# Reading a nanobody interface with FliJ

The target is flagellar FliJ protein from Clonostachys, possibly a single domain of it: MDGINELVLRMKRIKDQQETLRSVRNGLRERRDQKYRQMEAAETAFTRVWRGQYTEAQRDSEEGREFKSAAVKSYMDVWEEIKKFDRQIAQLDEQISDEEAKQRDAQLALWDEHDQKRL

The starting binder is a nanobody: QVQLQESGGGLVQPGGSLRLSCAASGFTFSDYSMSWVRQAPGEGREWVSDIRFFADVTFYADSVKGRFTIARDNVKNTLYLLMDSLKSDDTAVYYCARIKPGSFFRDEDRFDHWGQGTQVTVSS

The two are predicted to dock like this:
């Protein structure tokens, strides 16, 4: 009875930890998704100005090259932030996998305890 | 109707070079980001490279970075993949794909049209 109770409490702690880790990962995924929307908006905004307000001569000018270069840099800075979120998400995925392994081990131990007591 | 037609595949020795082309029709090519995706026999599709309609910004898979160059010609409505330093691992059918507006790497179904593919074989 005490061994079964200890296993049940451990399984609850593992489940609670999994829920916490998944909640944090979901929040990071939402922040990453916001950065993707920022990239889409940047593509649209640049293209409207570049094609609608610049002439071909202005695009080939120093001012045009500087405008394009700044837009590309800002866009790629957002991409670097997305890569950072992806690394953090990957680390959480590993931690969740570790907790799932602990859950399987605890479940197997609980089944063994129940089988012994059935006798 | 949207059509994408790849060409330029073939048999090449390791260390060789090849240029793939993808002729696009039935849509405003310059409004779309484009992609190359490859599939080796018995394997899933592997992303190779994107070129965005935004300032022709390019992205590459790590496996091809430094060896492959994606380019586009919006006058000729043609997408290119310039492949250098080819290896046996590059053997695959190469597909030209059109990216859905607003779609990025996180989107599972980010392509809305595919070409028929062109075979690239790297063999000694």
């Amino acid at each position: 009875m005490d061994g079964i109770n200890e296993l049940v409490l451990r399984m609850k702690r593992i489940k609670d930890q999994q829920e916490t880790l998944r909640s944090v990962r979901n929040g990071l995924r939402e922040r990453r998704d916001q950065k993707y929307r920022q990239m889409e908006a940047a593509e649209t905004a640049f293209t409207r100005v570049w094609r609608g307000q610049y002439t071909e001569a202005q695009r080939d000018s120093e001012e045009g090259r500087e405008f394009k270069s700044a837009a590309v840099k800002s866009y790629m800075d957002v991409w670097e932030e997305i890569k950072k979120f992806d690394r953090q998400i990957a680390q959480l995925d590993e931690q969740i996998s570790d907790e799932e392994a602990k859950q399987r081990d605890a479940q197997l131990a609980l089944w063994d305890e129940h089988d012994q007591k059935r006798l | 109707q949207v059509q994408l037609q790849e060409s330029g595949g073939g048999l090449v020795q390791p260390g060789g070079s090849l240029r793939l082309s993808c002729a696009a029709s039935g849509f405003t090519f310059s409004d779309y980001s484009m992609s190359w995706v490859r599939q080796a026999p018995g394997e899933g599709r592997e992303w190779v490279s994107d070129i965005r309609f935004f300032a022709d910004v390019t992205f590459y898979a790590d496996s091809v970075k430094g060896r492959f160059t994606i380019a586009r010609d919006n006058v000729k409505n043609t997408l290119y993949l310039l492949m250098d330093s080819l290896k046996s691992d590059d053997t695959a059918v190469y597909y030209c794909a059109r990216i859905k507006p607003g779609s990025f790497f996180r989107d599972e179904d980010r392509f809305d049209h595919w070409g028929q593919g062109t075979q690239v074989t790297v063999s000694s």

Residues are numbered sequentially along each chain, without an antibody numbering scheme. Every structure and outcome here is computed, and none has been tested experimentally.

The site is helical. The binder's CDR2 loop covers a hydrophobic patch that includes target Phe46, Val72, Tyr75, Met76 and Trp79. CDR3 lies along target Tyr36, Met39, Glu40 and Glu43, while CDR1 reaches target Arg51. Each variant is compared with the baseline, the best design so far, which is initially the starting nanobody.

## The hydrophobic patch and the Tyr36 face

What happens on changing binder Phe54 to Val, in CDR2?

Prediction: The replacement is expected to hurt. Valine keeps the ring's contacts with target Glu43, Phe46, Val72 and Tyr75 but misses Ala71. The smaller side chain probably fills this hydrophobic space less well.

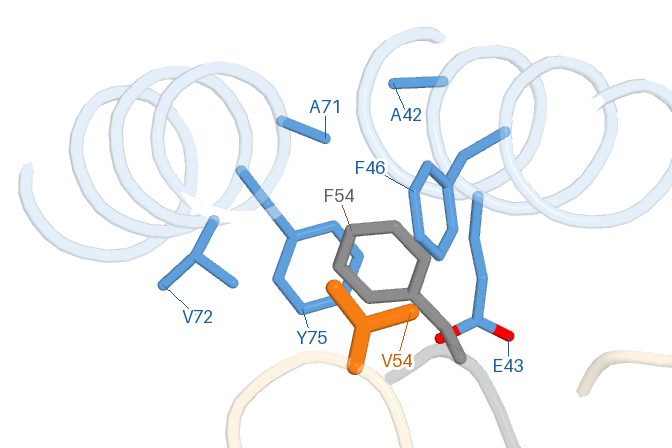
Phe54 to Val near target Phe46, Ala71, Val72 and Tyr75, with the old side chain gray, the new one orange and target residues blue. The close-ups each come from a single predicted structure, whose polar contacts are dashed; some don't hold up in repeat predictions, and the text doesn't count them.

How does binder Phe104 to Val fare in CDR3?

Prediction: Predicted affinity falls sharply. Phenylalanine rests against target Tyr36, Met39, Glu40 and Glu43, whereas valine reaches only Glu40, so it may be too short. Binder Ser30 also loses its backbone hydrogen bond to target Arg51.

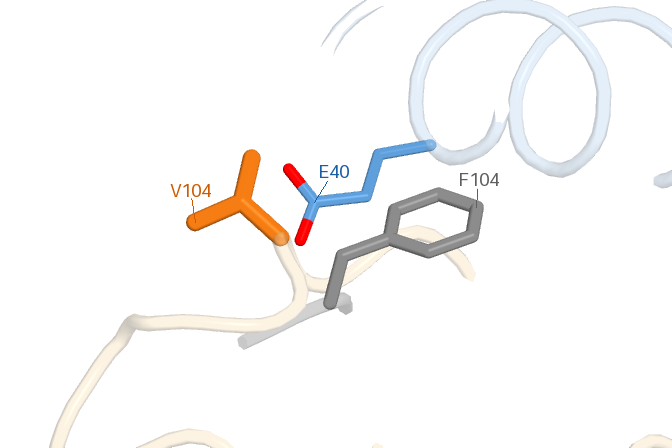
Phe104 to Val beside target Glu40, with the old binder laid onto the new pose.

What about a larger ring, binder Phe104 to Trp?

Prediction: This is computed to be strongly unfavorable. Tryptophan trades target Tyr36 for Tyr75, and neighboring binder Phe105 leaves target Trp79. The added bulk may disturb how the loop sits.

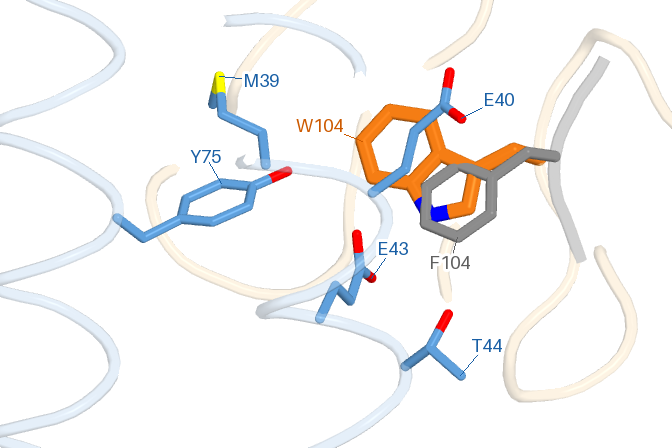
Phe104 to Trp among target Met39, Glu40, Glu43 and Tyr75, with the binders superimposed.

What follows from binder Arg106 to Ser, further along CDR3?

Prediction: The predicted effect is strongly negative. Arginine forms a salt bridge with target Asp33 and leans on Tyr36. Serine, short and uncharged, makes no lasting contact, and the binder shifts.

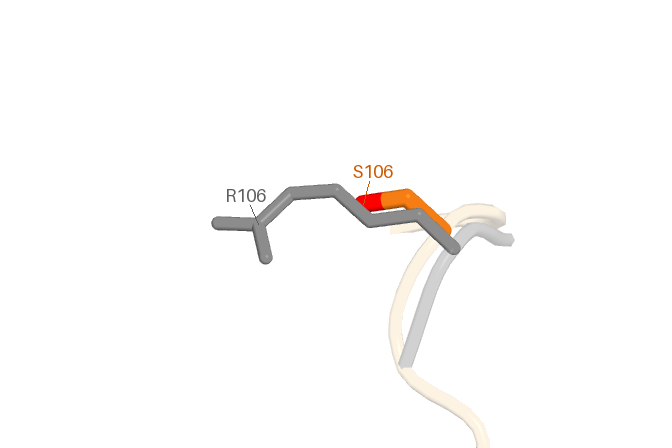
Arg106 to Ser with the binders superimposed and no target residue near enough to draw.

Back in CDR2, what does binder Val57 to Leu do?

Prediction: Predicted affinity falls. Valine touches target Val72 and Tyr75, while leucine touches Tyr75, Met76 and Trp79. Binder Phe105 loses its own contact with that tryptophan, suggesting that the longer side chain competes for space.

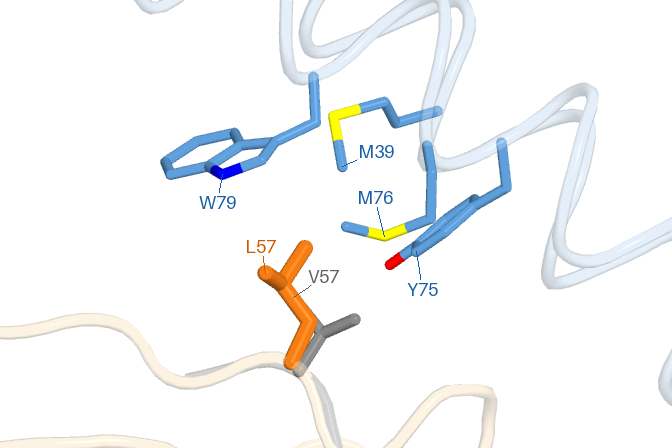
Val57 to Leu near target Tyr75, Met76 and Trp79, with the binders superimposed.

How does a flexible chain behave, with binder Phe104 to Met?

Prediction: It is computed to be unfavorable, though less so than valine or tryptophan. Methionine retains only target Tyr36, and binder Arg106 loses its salt bridge to target Asp33. Flexibility may make the replacement easier to accommodate.

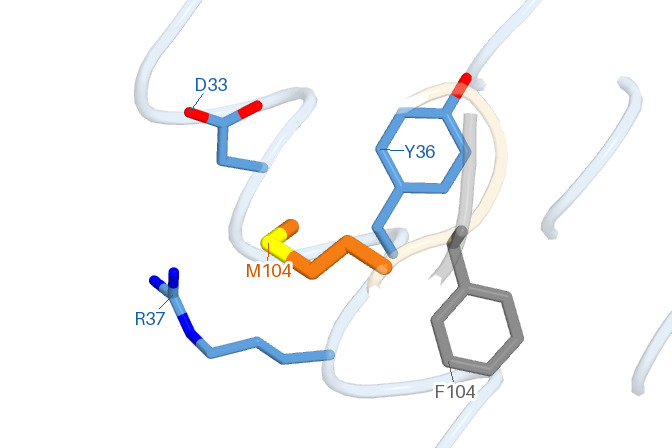
Phe104 to Met near target Asp33, Tyr36 and Arg37, with the binders superimposed.

What does one added hydroxyl do, in binder Phe105 to Tyr?

Prediction: This CDR3 replacement is expected to hurt greatly. Phenylalanine sits against target Trp79, but tyrosine loses that contact and only grazes Tyr36. The hydroxyl may be hard to fit in a hydrophobic spot.

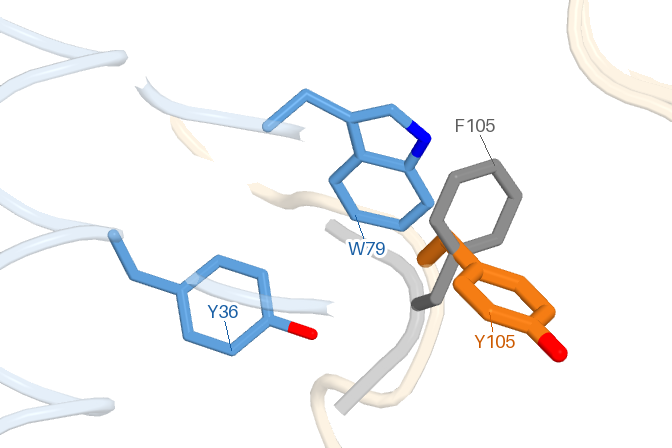
Phe105 to Tyr with target Tyr36 and Trp79.

And binder Phe105 to Asn?

Prediction: The predicted effect is negative. The small polar side chain gives up target Trp79 without finding a stable partner, and binder Arg106 loses target Asp33 and Tyr36. The contacts do not explain why tyrosine costs more.

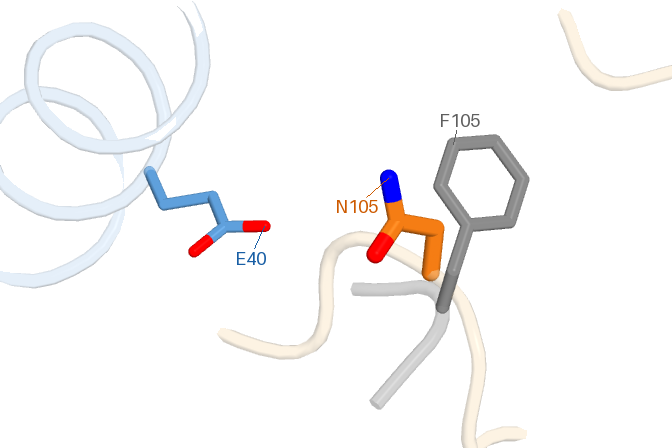
Phe105 to Asn near target Glu40, with the binders superimposed.

## Around Glu43 and the charged margins

Binder Phe53, in CDR2, lies against target Glu43 and Thr47. What comes of Phe53 to Lys?

Prediction: Predicted affinity drops. Despite their opposite charges, lysine merely brushes target Glu43 and forms no salt bridge. The ring's packing is lost, apparently with little in return.

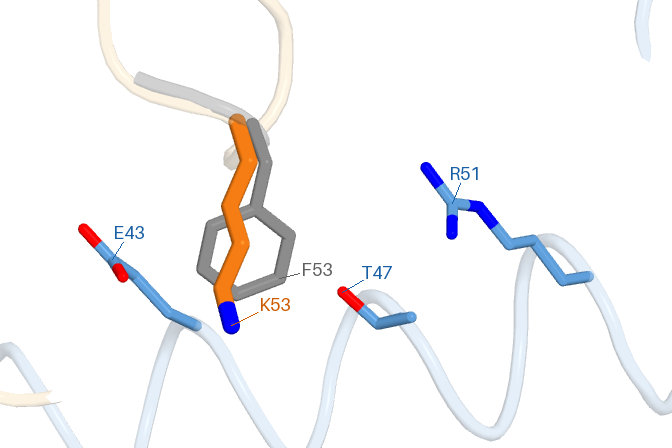
Phe53 to Lys with target Glu43, Thr47 and Arg51.

What is the effect of binder Arg106 to Gly?

Prediction: The replacement is computed to be highly unfavorable. The salt bridge to target Asp33 disappears, and only a faint contact with Tyr36 remains. Together with serine, this suggests that arginine's reach, charge or both matter here.

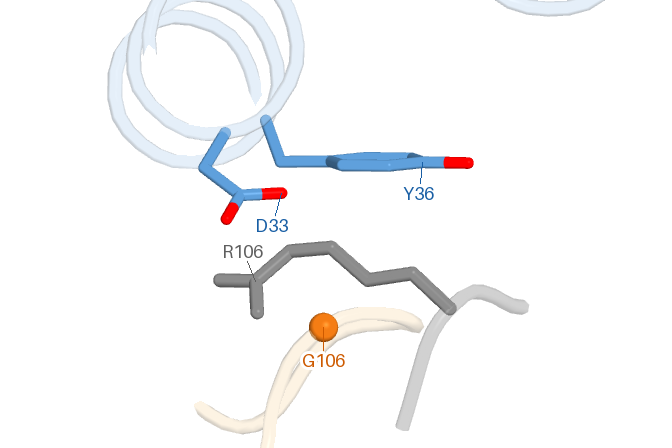
Arg106 to Gly with target Asp33 and Tyr36.

What if CDR3 gains a ring, through binder Gly102 to Phe?

Prediction: Predicted affinity is about unchanged, and the baseline keeps glycine. Glycine hardly meets target Glu40, whereas phenylalanine lies on Thr44, Thr47 and Arg48. The pose shifts, and binder Asp31 switches its salt bridge from target Arg51 to Arg59. Gains and losses may cancel.

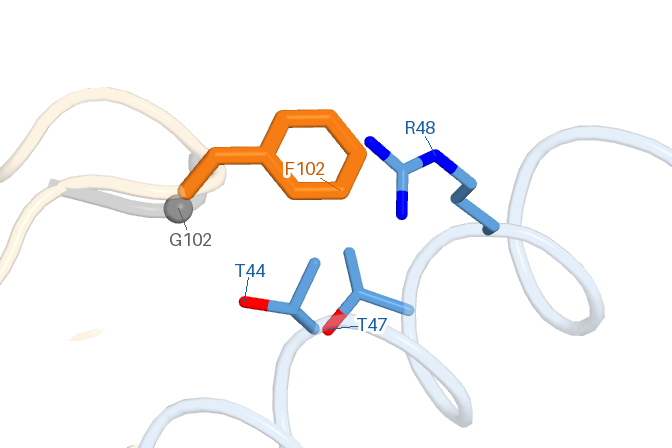
Gly102 to Phe near target Thr44, Thr47 and Arg48, with the binders superimposed.

In CDR1, how does binder Asp31 to Trp turn out?

Prediction: It is expected to hurt. Tryptophan lies against target Arg51 and Arg59 and makes a backbone hydrogen bond to Arg51, but aspartate's salt bridge to that residue is gone. Charge pairing seems worth more here than added surface.

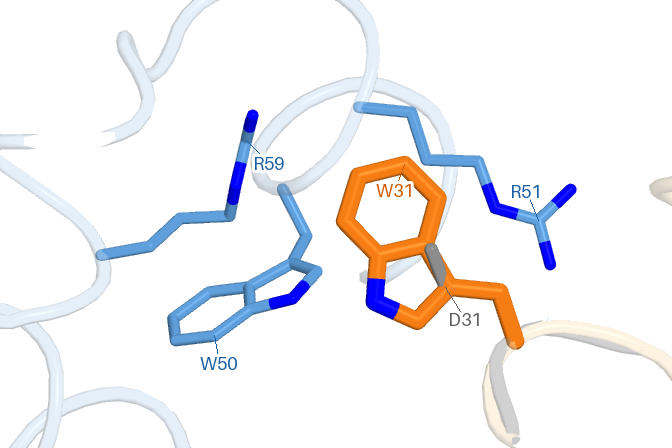
Asp31 to Trp near target Trp50, Arg51 and Arg59, with the binders superimposed.

What about binder Arg52 to His, in CDR2?

Prediction: Predicted affinity falls steeply. Arginine forms a salt bridge with target Glu43, which the shorter, mostly neutral histidine is unlikely to reproduce. The variant cannot be placed reliably on the target, so its contacts are unknown.

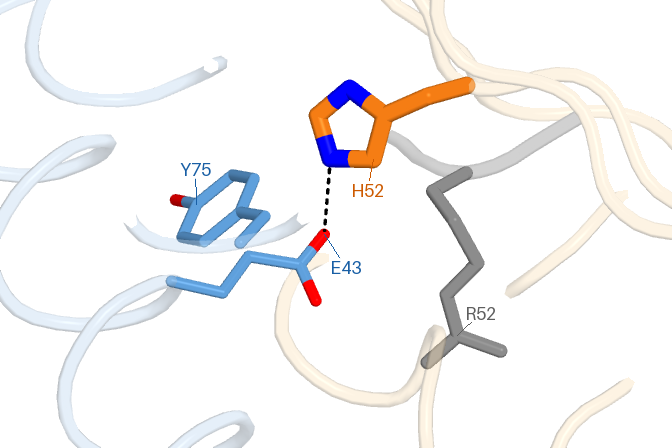
Arg52 to His with target Glu43 and Tyr75.

Next door, where does binder Phe53 to Ile lead?

Prediction: The predicted effect is negative and large. Isoleucine keeps target Glu43 but loses Thr47. Binder Phe54 also leaves target Ala71, and binder Arg106 approaches the similarly charged target Arg32. The branched side chain may unsettle the wider interface.

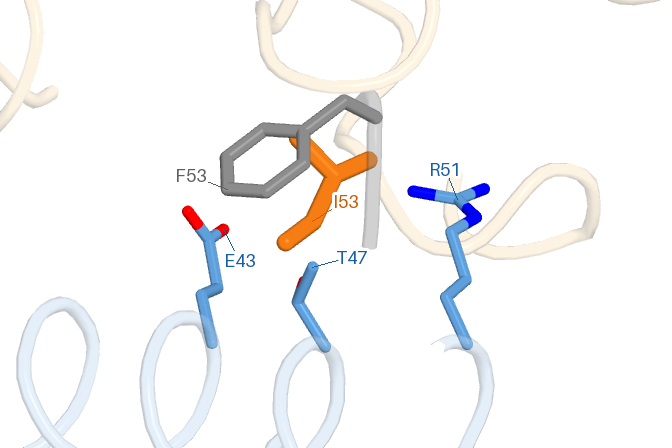
Phe53 to Ile with target Glu43, Thr47 and Arg51.

## The surface around Met39 and Glu40

How does the same replacement behave in CDR3, as binder Phe104 to Ile?

Prediction: It is expected to hurt badly. Isoleucine retains target Tyr36, Met39 and Glu40 and adds a backbone hydrogen bond to Glu40, but misses Glu43. These contacts hardly explain so large a drop. As with valine, branching near the backbone may suit this position poorly.

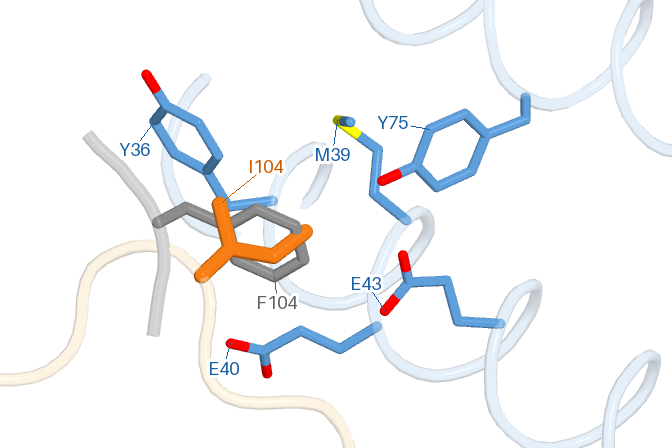
Phe104 to Ile among target Tyr36, Met39, Glu40 and Glu43.

What does a charge do there, with binder Phe104 to Arg?

Prediction: Predicted affinity rises, and this variant becomes the baseline. Arginine lies along target Arg37 and Glu40, leaving the ring's other partners. The pose shifts, and binder Val57 gains target Met39 and Met76, while binder Phe53 loses target Thr47. The nearby glutamate and the CDR2 repacking may outweigh repulsion from target Arg37.

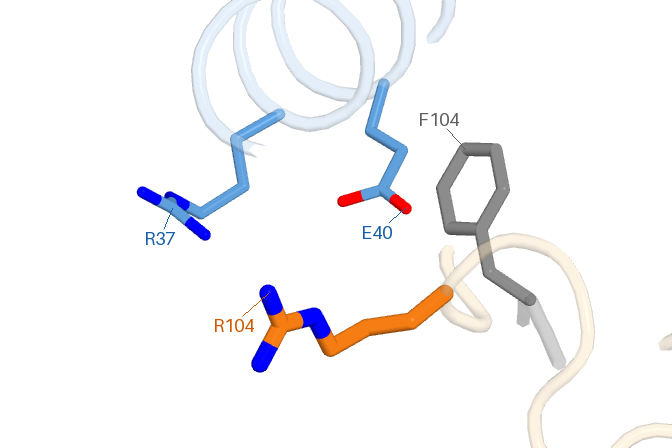
Phe104 to Arg beside target Arg37 and Glu40, with the binders superimposed.

With Arg104 carried forward, what does binder Val57 to Pro do?

Prediction: The replacement is computed to be favorable and joins the baseline. Proline touches target Met39, Tyr75, Met76 and Trp79, just as valine does in this pose. Binder Ala55 moves from target Tyr75 to Val72, and binder Phe59 gains target Met39. Proline's own contacts do not explain the gain, but its compact ring may steady the backbone.

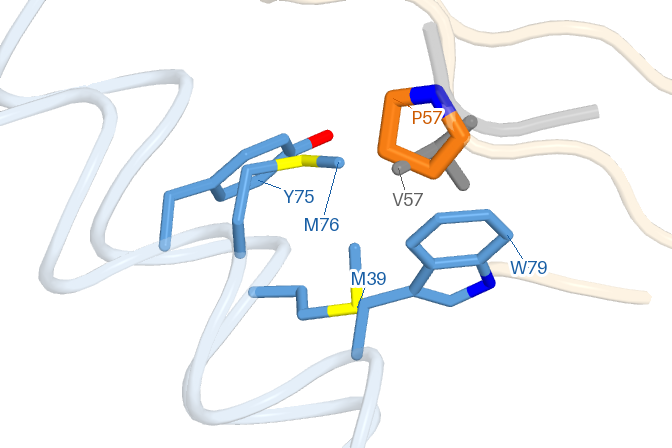
Val57 to Pro among target Met39, Tyr75, Met76 and Trp79.

## The whole interface

The best design overall combines Phe104 to Arg with Val57 to Pro: QVQLQESGGGLVQPGGSLRLSCAASGFTFSDYSMSWVRQAPGEGREWVSDIRFFADPTFYADSVKGRFTIARDNVKNTLYLLMDSLKSDDTAVYYCARIKPGSRFRDEDRFDHWGQGTQVTVSS

It is predicted to bind better than the starting nanobody, and its interface is modelled with confidence. Binder Arg104 now forms a salt bridge with target Glu40, and binder Arg106 hydrogen bonds to target Tyr36. Binder Phe105 covers target Tyr36, Met39, Glu40 and Glu43, the original partners of binder Phe104.

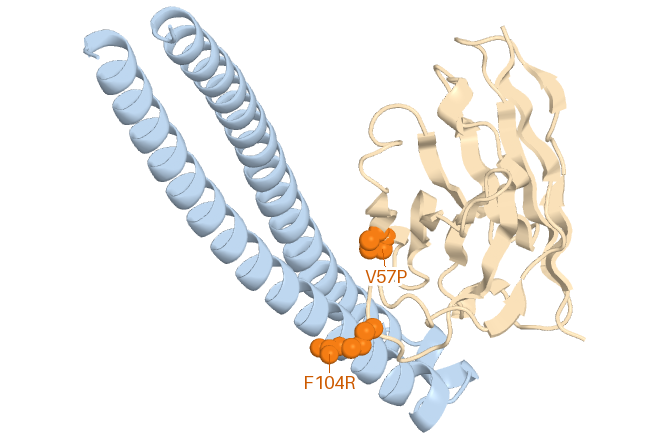
The final complex, with the target pale blue, the binder pale orange and the replaced side chains as orange spheres.

What, then, does this target want? The predictions favor hydrophobic packing supported by charge pairs. On the binder, that means phenylalanines at 53, 54 and 105, a compact proline at 57, Asp31 facing target Arg51, and Arg52 facing target Glu43. They also favor arginine at binder positions 104 and 106, although proline at 57 has been assessed only alongside Arg104.

They disfavor short side chains at binder position 106, polar ones at 105, leucine at 57, and valine, isoleucine, methionine or tryptophan at 104. Extra bulk at 31 or 102 reaches more of the target but brings no predicted gain.